Reviewing a nanobody against a Bacteroidota signal transducing protein

A glutamate that hydrogen bonds to the binder's backbone sits at the centre of this site on a signal transducing protein from Bacteroidota. Its helix also presents hydrophobic and acidic side chains, and the target's C-terminal stretch lies alongside. The binder is a nanobody (VHH). All structures and changes in binding described here are computed, not measured in the lab.

Target sequence: MRDWQSVFKDNREYRALIVKEVLEDLDMQPVIVNKKVSAYGFGNFEIFVAPDQVIRAIKIIKEEIKFE

Starting nanobody: QVQLQESGGGLVQAGGSLRLSCAASERISSFGALGWFRQGPGKEREFAAAIRSKGGSTYYADSVKGRFTISRDNDKNTVYLQMNSLKPDDTAVYYCAASRYPLRGIAHLPEVWNYWGQGTQVTVSS

Computed backbone of the complex, before any changes:
Amino acid sequence: MRDWQSVFKDNREYRALIVKEVLEDLDMQPVIVNKKVSAYGFGNFEIFVAPDQVIRAIKIIKEEIKFE
Amino acid sequence: QVQLQESGGGLVQAGGSLRLSCAASERISSFGALGWFRQGPGKEREFAAAIRSKGGSTYYADSVKGRFTISRDNDKNTVYLQMNSLKPDDTAVYYCAASRYPLRGIAHLPEVWNYWGQGTQVTVSS
């Protein structure tokens, strides 16, 4: 995955999974990566997309996905 | 403001059938997904079935696949769960749920569902 970029991170897995499902529904190829340290649960789940999808993914996340 | 109301629960003999209904206070086509969960005695709430608004794709828990059918009627603003070949292990409170987002592989997670009904009891006697 050369040059793929993180477009979303959250310590709550379900939120990252929602982002992944929304982007997949729009024909993108997001990948979820668990970056938590096993002790104490520090870190996040992150969503990566290919370079040509970064701008579109960021816009979709900002405009169409609202948590809380 | 979204309200979901289940109906159709009751007592049924093993091998029998029931159809649950869930009426929504908003048009069901406005949700990304609709679904059913259940909670049996002493168990955690578990996924049963889901239907996506776009395209109508369905997804089922392995424990109900082949026996349960989720469907919807947009004109009646209602989601259904047809339950056939019922077993005593199907005894549970059944909850209707709705999500703003399309759900596929994560529909089994309660955390991804935004709205929940109050539940309807289904009891299957042997």

Numbering is sequential along each chain, not by an antibody scheme. The central glutamate is the target's Glu21. The starting nanobody uses CDR3 to cover it and the target's Tyr14, Leu17, Ile18, Val22 and Ile65, while arginines from CDR3 and CDR2 pair with the target's Glu24 and Asp25. Each trial makes one mutation in the current lead, the best design so far.

Trial 1 makes L109M in CDR3, where the binder's Leu109 only grazes the target's Leu17. The predicted interaction between the target and this variant benefits. Met109 packs against Leu17, although the binder's Arg104 loses its salt bridge to the target's Glu24. The longer, more flexible side chain probably reaches a surface that leucine cannot quite cover. L109M is carried forward.

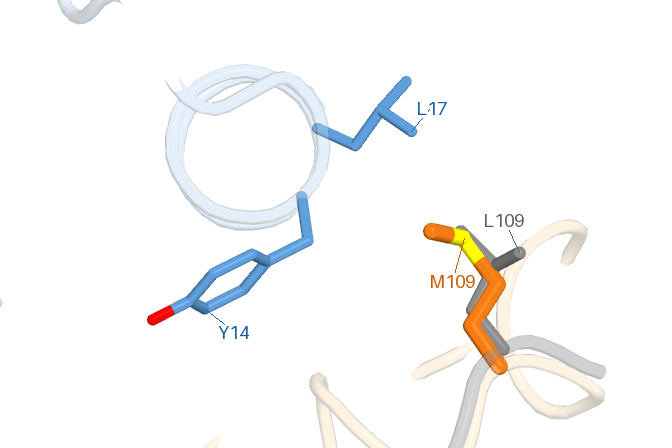
L109M beside the target's Tyr14 and Leu17, with the old side chain in gray, the new one in orange and target residues in blue. In every panel, a dashed line is a polar contact in that particular model; some don't hold up in repeat predictions, and the text doesn't count them.

Trial 2 makes E111Y in CDR3, replacing a glutamate that rests against the target's Tyr14. Predicted binding is far down against the current lead. The variant cannot be placed on the target with confidence, so there are no new contacts to interpret. A second aromatic ring may be too bulky beside Tyr14.

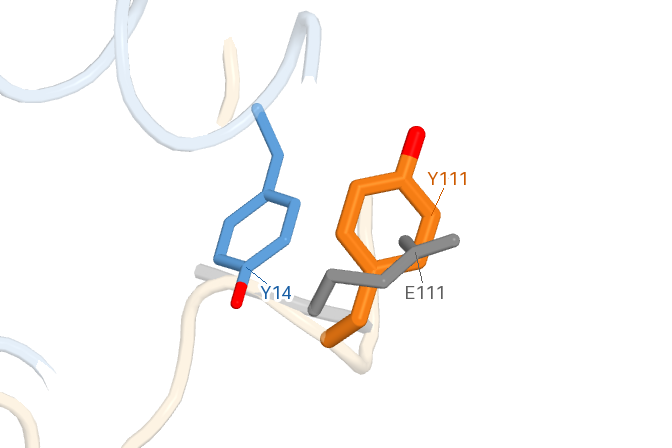
E111Y with the target's Tyr14.

Trial 3 makes E111V at the same contact with Tyr14. For the binder carrying it, the modelled association is about on par with the current lead. Valine also lies against Tyr14, which suggests that the negative charge is dispensable and a modest side chain is enough. The lead keeps Glu111.

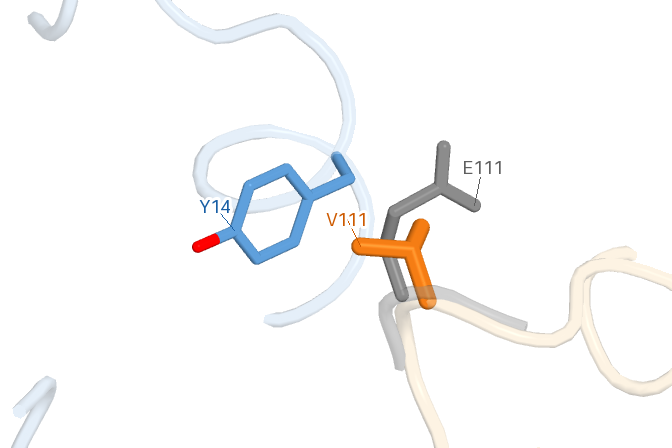
E111V with the target's Tyr14.

Trial 4 makes Y101I in CDR3. The binder's Tyr101 lies across the target's Ile18, Val22 and Ile65 and hydrogen bonds to the backbone of Lys66. Under this mutation, the expected affinity moves sharply downward, and no dependable binding arrangement emerges. Isoleucine is hydrophobic, but it lacks the ring and hydroxyl that appear to link the target's helix to its C-terminal loop.

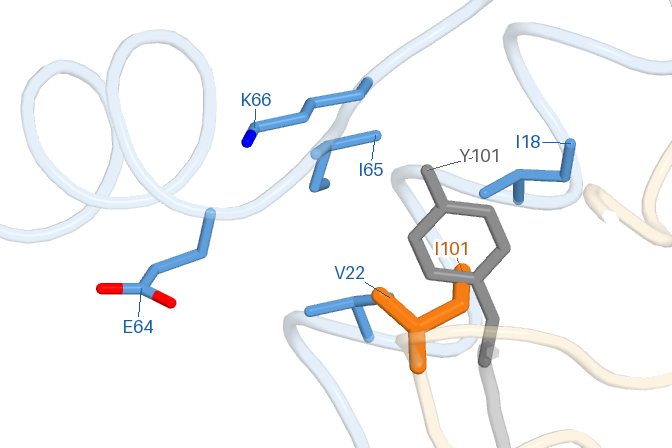
Y101I among the target's Ile18, Val22, Glu64, Ile65 and Lys66.

Trial 5 makes I106W in CDR3, where the binder's Ile106 nestles against the target's Leu17, Ile18 and Glu21. The mutation greatly weakens predicted binding and leaves the nanobody's position uncertain. These target residues lie on neighbouring helical turns, and the space between them is probably too small for an indole ring.

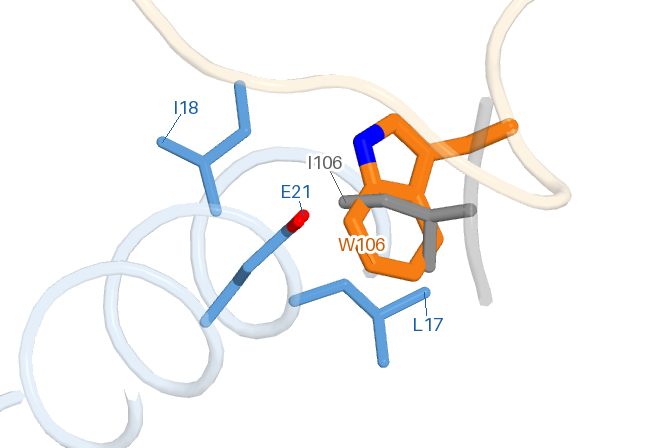
I106W with the target's Leu17, Ile18 and Glu21.

Trial 6 makes I106R, exchanging the same isoleucine for a long, positively charged residue. The computed interaction suffers badly, with no convincing complex. Arginine might in principle pair with the target's Glu21, but it would also bring a charge against Leu17 and Ile18, where a compact nonpolar group seems to fit.

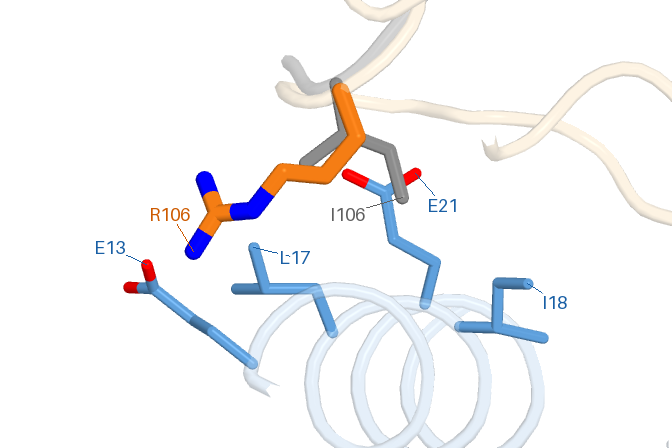
I106R laid onto the earlier design's pose, with the target's Glu13, Leu17, Ile18 and Glu21.

Trial 7 makes F31L in CDR1, where the binder's Phe31 has no consistent contact with the target. Predicted binding is essentially flat against the current lead. Leucine also stays clear of the target, so this position probably lies outside the working interface. Phe31 is retained.

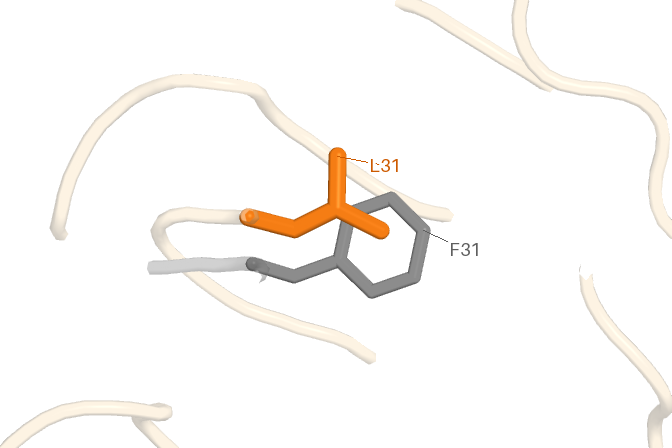
F31L, with no target residue near enough to draw.

Trial 8 makes A107V in CDR3, at an alanine that likewise makes no lasting contact. For the binder carrying it, the modelled association is favored over the current lead. Val107 does not engage the target either, but the binder's Lys54 gains a salt bridge to the target's Asp25. The branched side chain may restrict the loop and adjust how the nanobody sits, though the contacts do not establish this. A107V joins L109M in the lead.

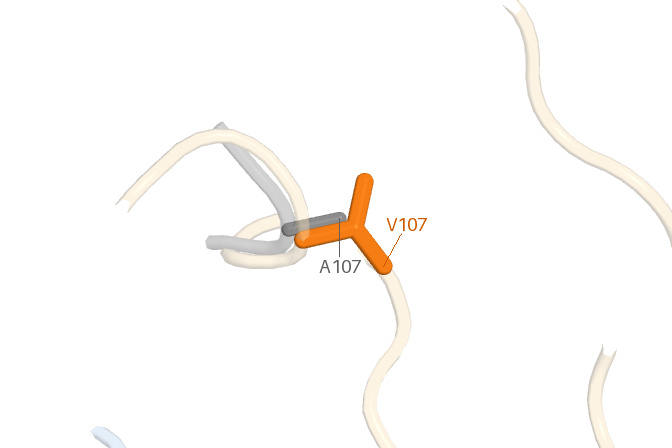
A107V, with no target residue near enough to draw.

Trial 9 makes Y101L, returning to the tyrosine that spans the target's Ile18, Val22 and Ile65. The expected affinity moves steeply downward, and the variant finds no reliable placement. Leucine branches differently from isoleucine yet fares similarly, suggesting that the problem is the loss of tyrosine's reach and hydrogen bond.

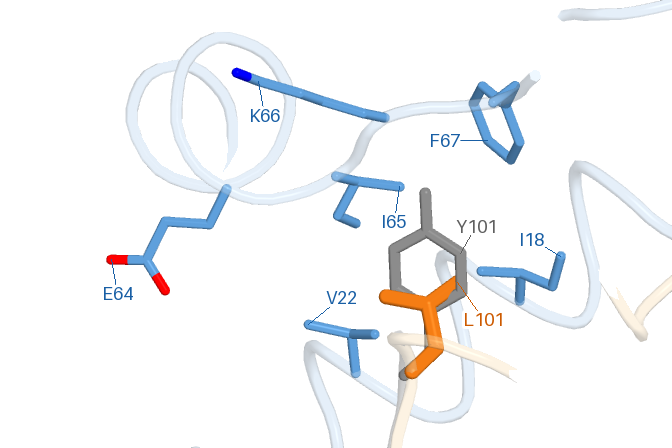
Y101L among the target's Ile18, Val22, Glu64, Ile65, Lys66 and Phe67.

Trial 10 makes R52H in CDR2, where the binder's Arg52 forms a salt bridge with the target's Asp25. This weakens predicted binding. His52 only brushes Asp25, and added packing of the binder's Pro102 on Val22 and Val112 on Tyr14 does not compensate. Histidine is shorter and mostly uncharged, so the lost ion pair is the likely cost.

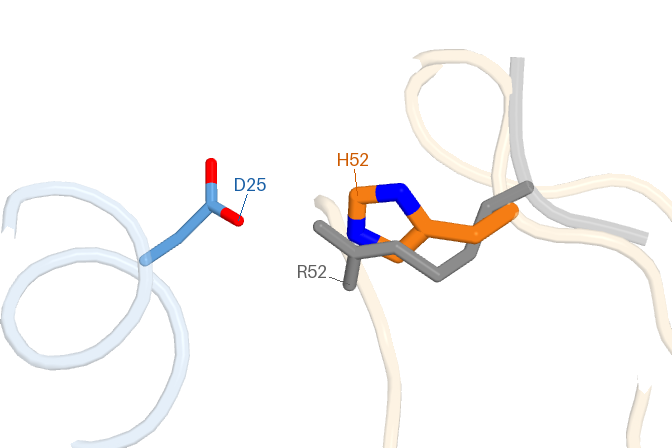
R52H with the target's Asp25.

Trial 11 makes Y101M, again replacing the ring that covers the target's hydrophobic patch and the hydroxyl that reaches Lys66. The computed interaction suffers heavily, and the binding geometry is unresolved. Even a long, adaptable nonpolar chain apparently cannot stand in for tyrosine. None of these three substitutions separates the value of the ring from that of the hydroxyl.

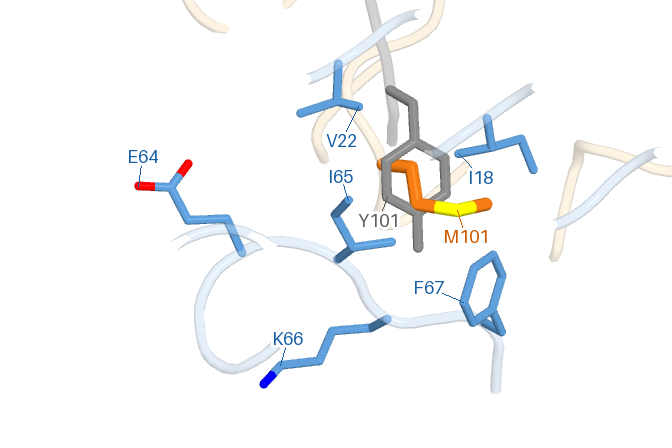
Y101M among the target's Ile18, Val22, Glu64, Ile65, Lys66 and Phe67.

Trial 12 makes L103T in CDR3, where the binder's Leu103 has only glancing contact with the target's Glu21. Predicted binding is far down against the current lead. Thr103 keeps that light touch, while the binder's Pro102 and Val112 gain packing and Arg104 regains its bridge to the target's Glu24. The contacts therefore do not explain the drop. A larger hydrophobic residue may be needed to support the loop itself.

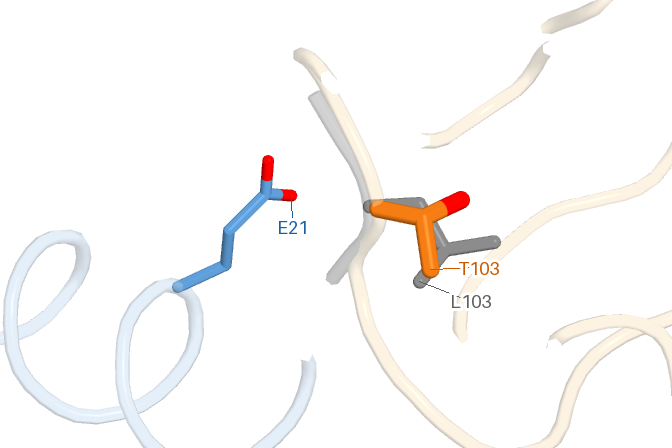
L103T with the target's Glu21.

Trial 13 makes R52V at the arginine paired with the target's Asp25. The modelled association is disfavored relative to the current lead. Val52 has no stable contact with the target, and the binder's Arg104 rearranges its hydrogen bonding with Glu21. As with histidine, the likely reason is the loss of a positive charge that can reach Asp25.

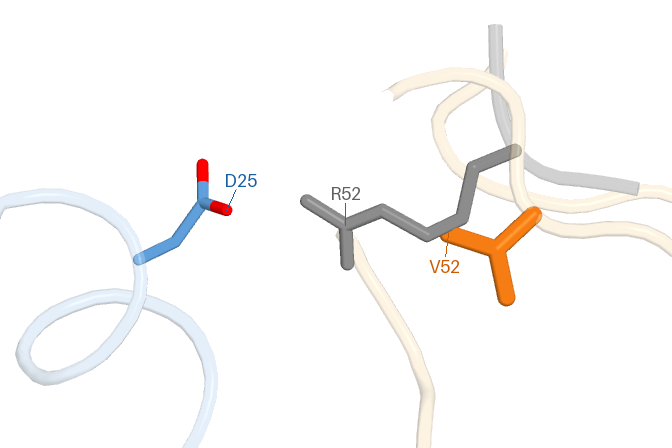
R52V with the target's Asp25.

Trial 14 makes R104L in CDR3. In the current lead, Arg104 hydrogen bonds through its backbone to the target's Glu21, and its side chain now pairs with Asp25. Under this mutation, the expected affinity moves downward. Leu104 preserves the backbone bond and packs against Glu21, but cannot form a salt bridge. Positive charge seems to suit this acidic end of the helix better than extra nonpolar contact.

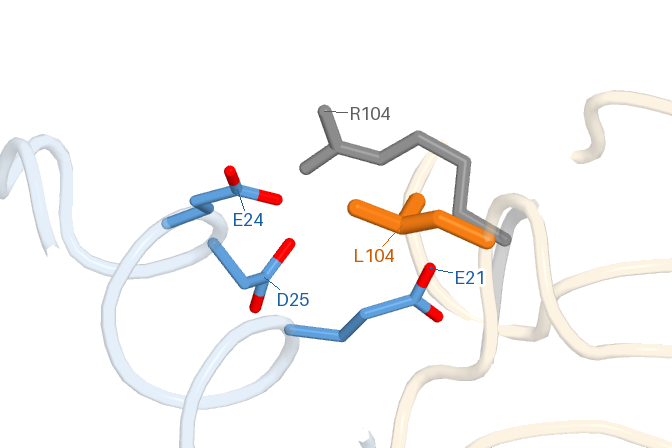
R104L with the target's Glu21, Glu24 and Asp25.

Trial 15 makes I106H. Besides its packing on the target's Leu17, Ile18 and Glu21, Ile106 by now has a backbone hydrogen bond to Glu21. The mutation severely weakens predicted binding and yields no trustworthy complex. A flat, polar ring is presumably a poor match for the surface that isoleucine covers.

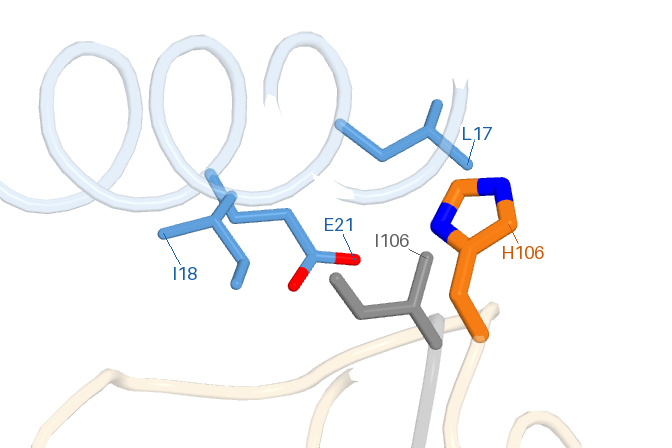
I106H with the target's Leu17, Ile18 and Glu21.

Trial 16 makes G105P in CDR3, at a glycine whose backbone hydrogen bonds to the target's Glu21. The computed interaction suffers greatly, and the nanobody has no well-defined position. Proline lacks an amide hydrogen and cannot adopt many of glycine's backbone angles, so it probably both removes the bond and distorts the turn.

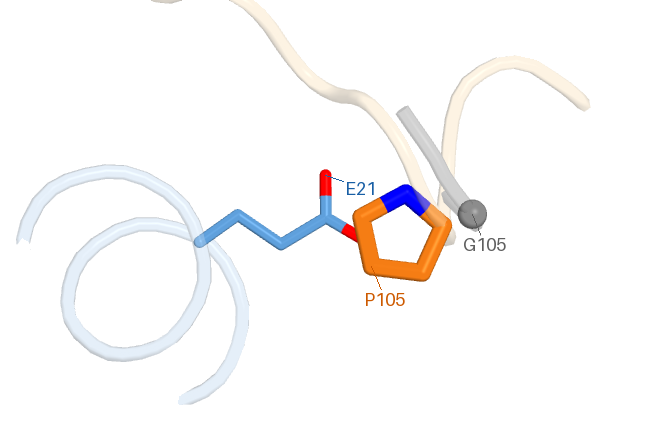
G105P laid onto the earlier design's pose, with the target's Glu21.

Trial 17 makes L103I, at the leucine that skims the target's Glu21. Predicted binding is up against the current lead. Ile103 still hardly meets Glu21, and the binder's Lys54 loses its bridge to Asp25, so the contacts offer no explanation. Threonine shares isoleucine's branching next to the backbone, which suggests that such branching helps the loop only when combined with hydrophobic bulk. L103I is carried forward.

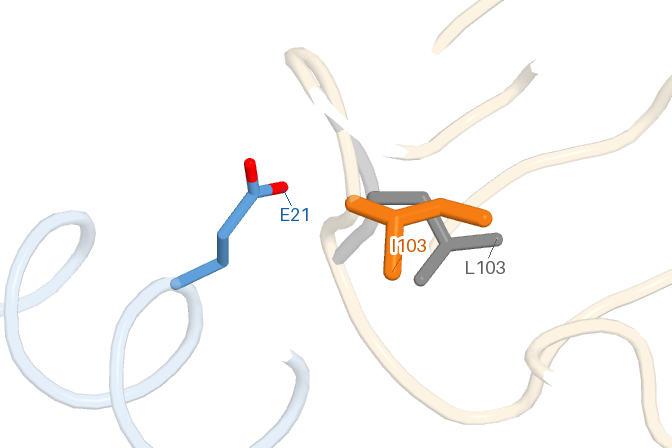
L103I with the target's Glu21.

Trial 18 makes I106L, swapping the isoleucine on the target's Leu17, Ile18 and Glu21 for its isomer. The modelled association is strongly disfavored relative to the current lead. Leu106 touches the same residues, but contacts shift along CDR3: Tyr101 trades the target's Val22 for Phe67, Pro102 trades Asp25 for Val22, and Arg100 loses a hydrogen bond to the Lys66 backbone. The backbone bond from position 106 to Glu21 is also absent. Isoleucine's exact shape appears to set how the loop is seated.

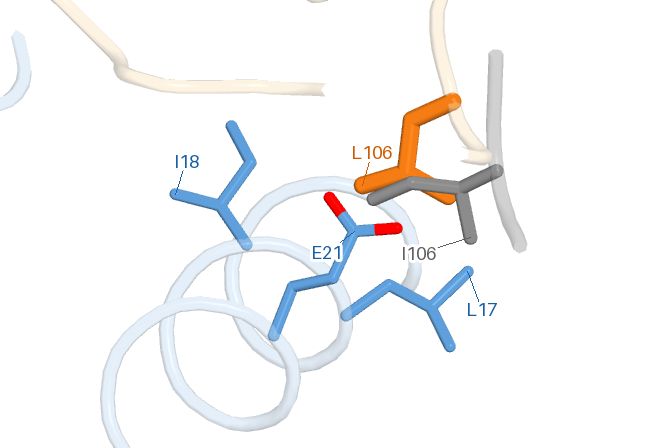
I106L with the target's Leu17, Ile18 and Glu21.

The best design overall is the lead from trial 17, carrying L103I, A107V and L109M. Its predicted binding is far better than that of the starting nanobody, although confidence in the modelled interface is only moderate.

Final nanobody: QVQLQESGGGLVQAGGSLRLSCAASERISSFGALGWFRQGPGKEREFAAAIRSKGGSTYYADSVKGRFTISRDNDKNTVYLQMNSLKPDDTAVYYCAASRYPIRGIVHMPEVWNYWGQGTQVTVSS

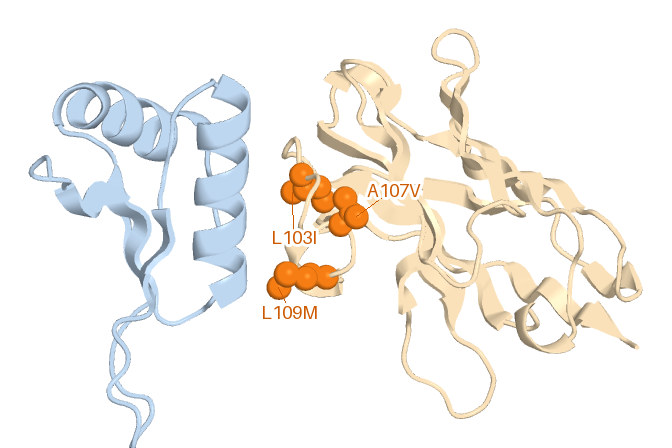
The whole final complex, with the target in pale blue, the binder in pale orange and side chains that differ from the start as orange spheres.

For this target, the predictions favor a CDR3 anchored by Tyr101 and Ile106. Tyrosine spans the target's Ile18, Val22 and Ile65 and reaches the Lys66 backbone, while isoleucine fits against Leu17, Ile18 and Glu21. The binder's backbone from 104 to 106 should remain free to hydrogen bond with Glu21, with glycine at 105. Arginine is preferred at binder positions 52 and 104, near the acidic end of the helix, although the salt bridge from 104 comes and goes and is absent in the final model.

The predicted gains come from modest hydrophobic changes around that core: methionine at 109, which ends up against the target's Tyr14 and Leu17, and isoleucine at 103 and valine at 107, which may act through loop shape. Valine at 111 and leucine at 31 make little difference. The predictions argue against aliphatic replacements for Tyr101, replacing Ile106 even with leucine, proline at 105, threonine at 103, tyrosine at 111, and giving up the positive charge at 52 or 104.